Designing a minibinder against a DUF306 domain-containing protein

How does a small protein grip a surface that mixes long, positively charged side chains with small, uncharged ones? This site on a DUF306 domain-containing protein from Micrococcales is built largely from beta strands, and a binder must make up for any water it strips from the polar groups there.

The target sequence: MVTRGRPDPRPGVRAPWQDRRMDEVVGGTWRFTEVAGVPVGEGPERAHPALTFSGDGQVYGTGGVNRLRGTWSFDRGTGTLSFGPVAATKMAGTPEHTARERAVLDLLTHPVRAARDGDALVLTDGEGRVSRLLPAPAEDSV

The starting binder, 68 residues long: SEEELEELLRLLDEALAIALDSYLTGKPPKEYLSEGGPDFAVSIDGRRFEIYFQTKSGRWVRISYEEI

Folding the sequences together gives this model.
Amino acid sequence: MVTRGRPDPRPGVRAPWQDRRMDEVVGGTWRFTEVAGVPVGEGPERAHPALTFSGDGQVYGTGGVNRLRGTWSFDRGTGTLSFGPVAATKMAGTPEHTARERAVLDLLTHPVRAARDGDALVLTDGEGRVSRLLPAPAEDSV
Amino acid sequence: SEEELEELLRLLDEALAIALDSYLTGKPPKEYLSEGGPDFAVSIDGRRFEIYFQTKSGRWVRISYEEI
């Protein structure tokens, strides 16, 4: 009777852990080059928005002022990247850095379409605004 | 000052992990303090928390949670 367990919990879908290693559209460490249509210029490394999407379903990093951590999931069938609750610090930054971080946090409050464009990760929100990210090393500082 | 910033970021990451774990599990936050400072408080889903601690250089840092 061992074959009547749940070897395949869903029709037409393999177990998520079996597919994750080869198909990491979103996984990894990323630096933003554009947030919701606004390019990220050069500036202090600590103020540069960056996110790590880990294989255990957590996303963490910074919007440029505060540290943040939350959950994520990606539906390859629809290309939809969704976020769960996000915990964030409430530090103060310059007006420019704060506005950019608000855009990053707003991005994390709604599902987005996620796709690769070459090495870039491209996120498109429900209003069609585009954010672009490039791969970054595991160590985010020099 | 760079060492102080790195220690701050590590403390903040730890506080976020504790807060997120508490939120996801429904259990009270763990009372782990990496160094002797005020209780950690962080923001989850826009709700406000506050943490105060002092860096080695004597600067006070406030991390706050805010209820919306």

All structures and binding effects here are computed predictions, not laboratory measurements. Each mutant is made from, and compared with, the best design so far. Initially that is the starting binder, which has no reliable placement on the target.

What does E2L do? It trades the binder's Glu2, a first-helix residue with no assignable target partner, for a hydrophobic side chain.

Prediction: The mutant ranks lower and is set aside. Its placement stays uncertain, so contacts offer no explanation.

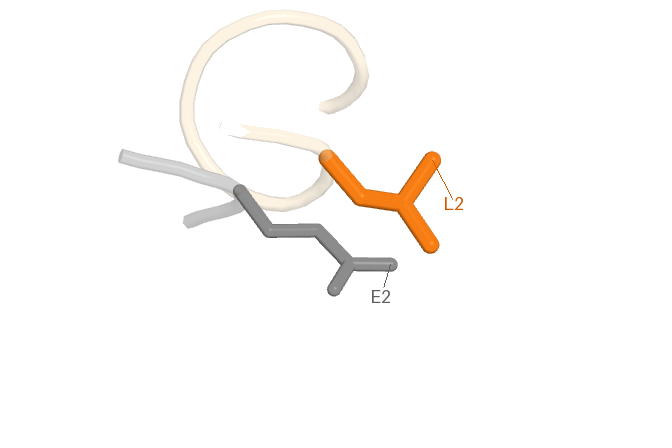
E2L, with the old binder overlaid on the new pose: the old side chain is gray, the new one orange, and target residues, blue in these close-ups, are too distant to appear. Only one of the repeated predictions is pictured each time, with dashes for its possible hydrogen bonds; the text follows the consensus of the predictions, so the two can differ.

What if D13N removes the charge from the binder's Asp13, in the same helix and also without a defined partner?

Prediction: Binding is expected to weaken, so Asp13 stays. The charge may matter, but neither design docks clearly enough to tell.

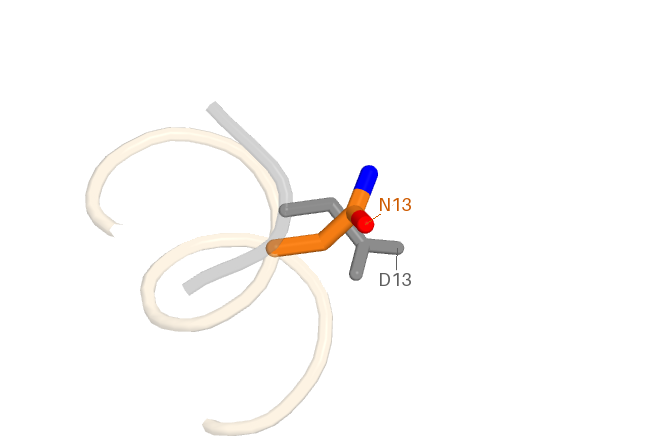
D13N in overlay, with no target residue in range.

How about D45S, which puts a small, neutral serine in a binder loop? Asp45 has no established contacts.

Prediction: It ranks lower, with no dependable pose to show why.

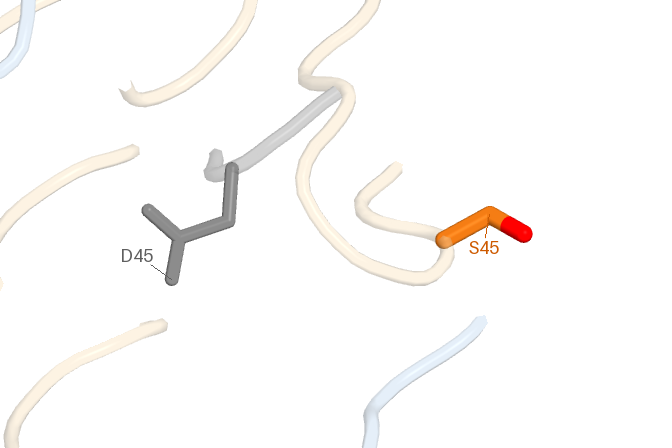
D45S in overlay, with no target residue nearby.

Does pairing D45S with L12F matter? This also makes the binder's helix residue Leu12 aromatic; neither original residue has known contacts.

Prediction: The pair is predicted to weaken binding and is dropped. Docking remains unresolved, as does the phenylalanine's own effect.

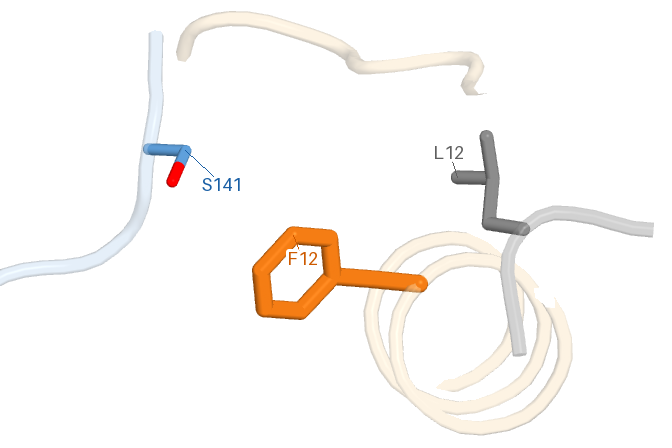
L12F in overlay, beside target Ser141.

What happens with L24F, which enlarges the binder's Leu24, farther along the helix and likewise unplaced?

Prediction: This mutant ranks lower, for reasons its uncertain pose cannot reveal. The starting binder remains the best design so far.

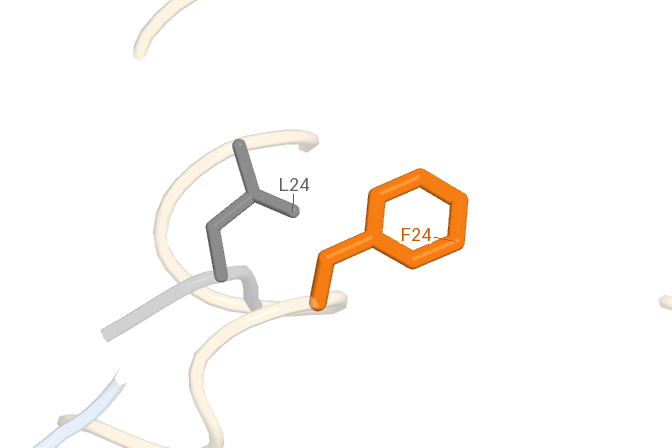
L24F in overlay, with no target residue close enough to draw.

What about L9E with E67I? The binder gains an acid in its first helix and loses one from its third strand. Neither Leu9 nor Glu67 has a settled partner.

Prediction: The mutant ranks higher, and both changes carry forward. A clear pose appears, with Glu9 forming a salt bridge to target Arg46 and Ile67 resting against target Pro85 and Ala87. Charge pairing and nonpolar packing may both help, but their shares cannot be separated.

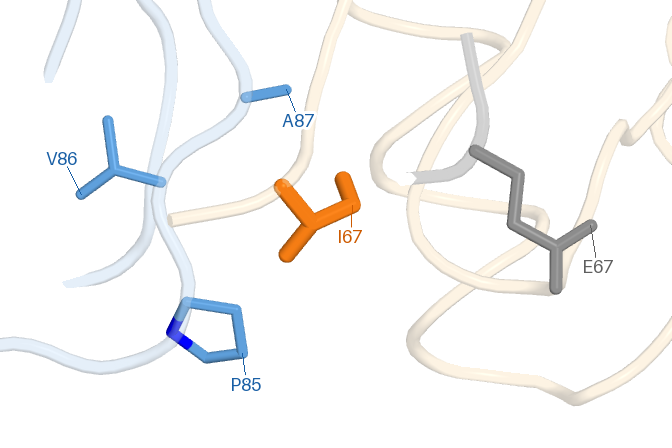
E67I in overlay, with target Pro85, Val86 and Ala87.

How does S64N fare? The binder's Ser64, in the third strand, makes a backbone-to-backbone hydrogen bond with target Lys90.

Prediction: The change is predicted to strengthen binding and is kept. Asn64 makes the same bond, so the contacts leave the gain unexplained.

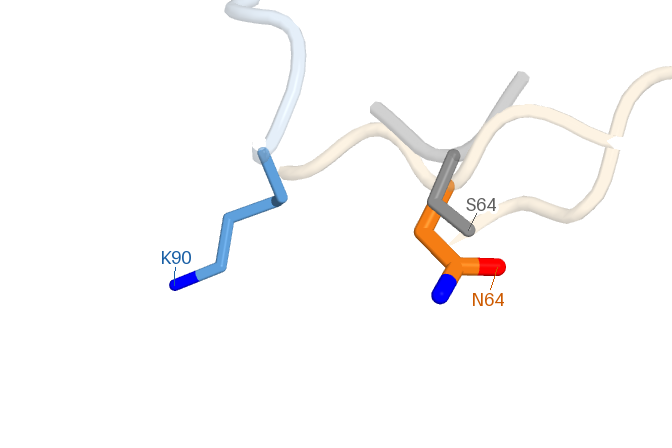
S64N beside target Lys90.

What if E66V and I67V put two valines in that strand? Binder Glu66 pairs its backbone with target Ala88 and lies against target Lys90, forming a salt bridge, while Ile67 touches target Ala87.

Prediction: The double mutant ranks lower and is discarded. The binder shifts, its Leu12 meets target Thr89, and neither valine keeps a lasting contact. Losing the strand's hold probably costs more than the new contact repays, though either change could be responsible.

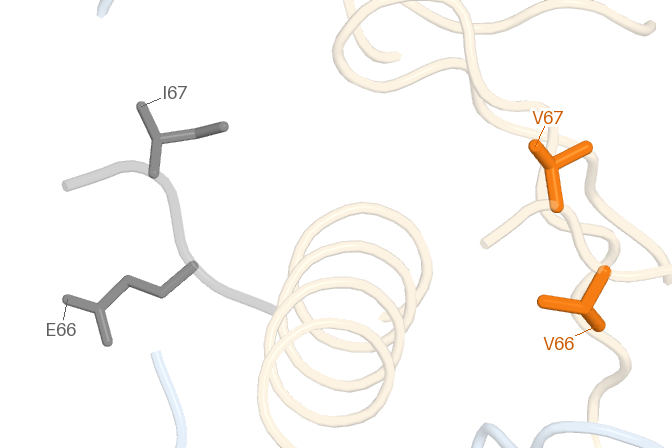
E66V and I67V in overlay, with no target residue in range.

What does an aromatic ring do in L16F? The binder's helix residue Leu16 nestles against two target strands, touching Arg67, Leu68 and Arg69 on one and Ala87, Ala88 and Thr89 on the other.

Prediction: Modelled binding weakens sharply, and Leu16 stays. The mutant has no trustworthy placement, suggesting that this spot needs leucine's shape as well as its hydrophobicity.

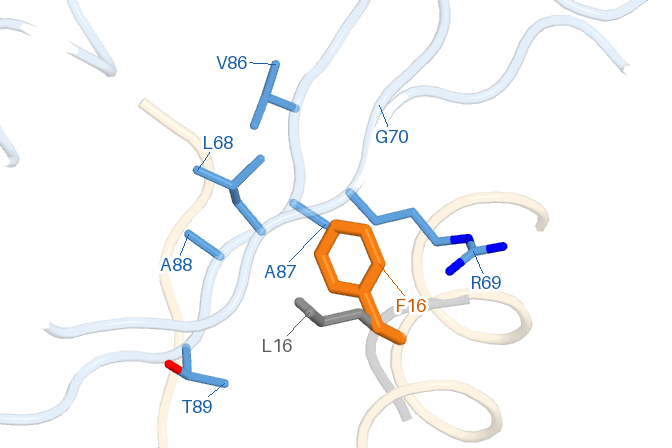
L16F laid onto the earlier pose, among target Leu68 to Gly70 and Val86 to Thr89.

How does L12Q compare? It puts a polar amide in place of the binder's Leu12, which leans on target Arg67.

Prediction: The ranking is essentially unchanged, and Leu12 is retained. Gln12 touches target Arg67 and Thr89, but binder Leu16 loses target Arg69, and binder Ile63 and Tyr65 lose Thr89. The gains and losses may cancel.

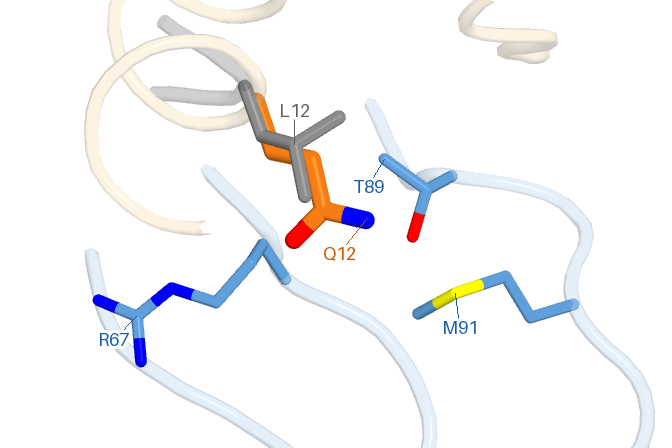
L12Q with target Arg67, Thr89 and Met91.

What about L16P, which places proline where the binder's Leu16 spans the two target strands?

Prediction: It ranks far lower and is dropped. Pro16 only grazes target Arg69 and Ala87, although binder Glu9 gains a backbone hydrogen bond to target Arg67. Proline fills less space and tends to disrupt helices; taken with phenylalanine, it suggests that leucine is a close fit.

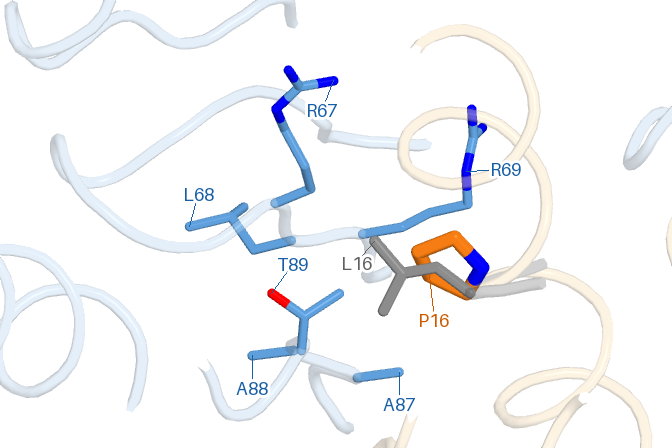
L16P facing target Arg67 to Arg69 and Ala87 to Thr89.

What follows from Y65V? The binder's Tyr65, in the third strand, sits against target Thr89.

Prediction: This change is predicted to strengthen binding greatly and joins the best design so far. Val65 merely brushes target Ala87, Ala88 and Thr89, so direct contact hardly accounts for it. Compact, beta-branched valine favors strands, and may help this one settle alongside the target.

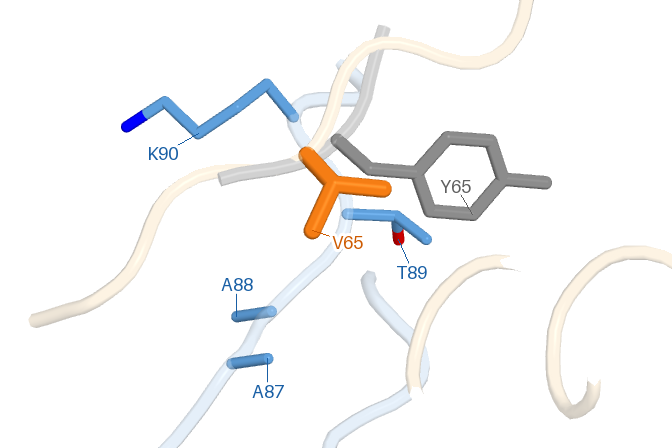
Y65V alongside target Ala87 to Lys90.

What does reversing a charge with E66R do? Binder Glu66 has its backbone bond to target Ala88, plus packing and a salt bridge with target Lys90.

Prediction: The mutant ranks about level, so Glu66 remains. Arg66 keeps the backbone bond and the packing while bringing a like charge near Lys90. The salt bridge therefore seems less important than the contacts that survive.

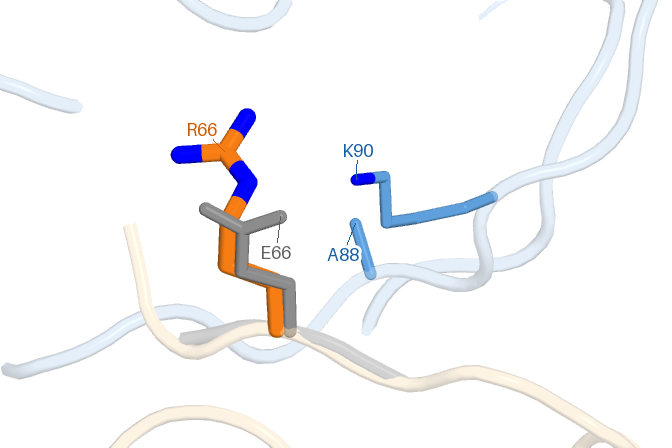
E66R with target Ala88 and Lys90.

How does L20W affect things? The binder's helix residue Leu20 covers target Arg69, Gly70 and Pro85.

Prediction: Tryptophan is predicted to weaken binding and is not kept. It retains those contacts and adds target Thr71, so lost packing is not the evident cause. Its bulk may be awkward to accommodate.

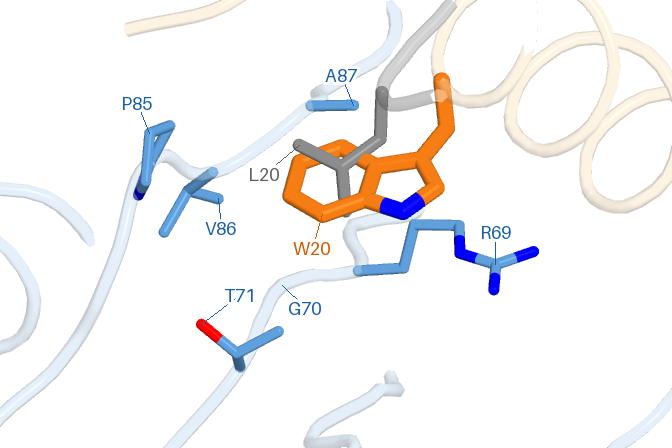
L20W with target Arg69 to Thr71 and Pro85 to Ala87.

What if V65N makes the binder's Val65 polar? The valine lightly touches target Ala87, Ala88 and Thr89.

Prediction: The mutant ranks much lower, and valine stays. Asn65 meets target Thr89, and binder Glu9 and Phe49 pick up target Arg67 and Ala87, respectively. However, binder Asn64 loses both its backbone bond and its packing with target Lys90. Asparagine is a poorer strand former than valine and may loosen the neighboring pairing.

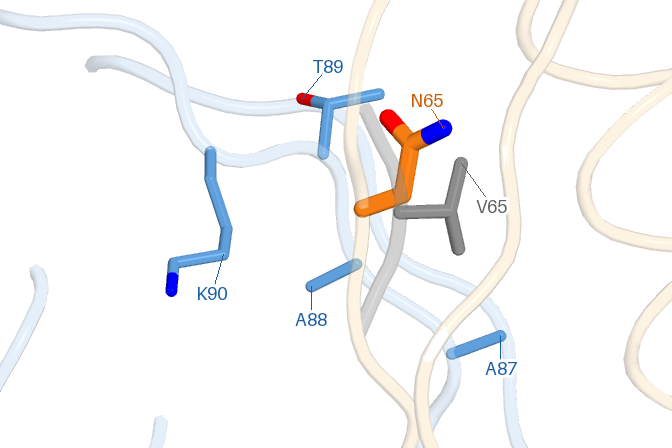
V65N alongside target Ala87 to Lys90.

What does threonine do in N64T? The binder's Asn64 lies against target Lys90, and their backbones share a hydrogen bond.

Prediction: Computed binding weakens, so Asn64 is retained. Thr64 keeps both interactions, leaving it unclear why asparagine outranks serine and threonine alike.

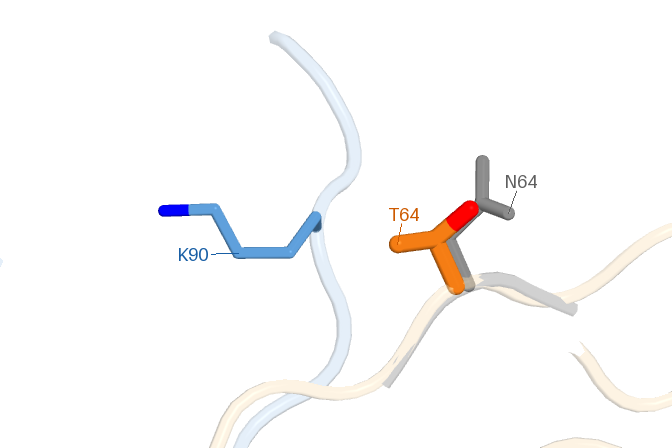
N64T beside target Lys90.

The best design overall carries L9E, S64N, Y65V and E67I. It ranks far higher than the start and has a confidently predicted interface.

Its sequence: SEEELEELERLLDEALAIALDSYLTGKPPKEYLSEGGPDFAVSIDGRRFEIYFQTKSGRWVRINVEII

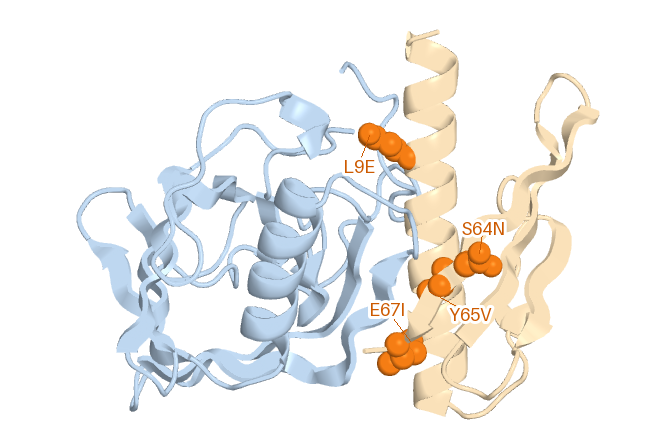
The final complex, with the target pale blue, the binder pale orange and the side chains that differ from the start as orange spheres.

The predictions favor a binder that meets this target with both a helix and a strand. On the helix, Leu16 spans two target strands, Leu20 covers target Arg69, Gly70 and Pro85, and Tyr23 and Leu24 also rest on Pro85. Binder Leu12 touches target Arg67, Thr89 and Met91, though glutamine ranks similarly there. Acids complement the target's arginines, with binder Glu9 pairing to Arg46 and binder Asp13 to Arg67.

Along the strand and just beyond it, backbone hydrogen bonds join binder Asn64, Glu66 and Ile68 to target Lys90, Ala88 and Val86, respectively. Binder Ile67 adds nonpolar contact with target Ala87, and Ile68 with target Val86 and Leu105. The predictions prefer asparagine at binder position 64 and a compact, strand-forming valine at 65, while 66 accepts a long side chain of either charge. They disfavor phenylalanine or proline at 16, tryptophan at 20, asparagine at 65, and shortening 66 and 67 to valine together.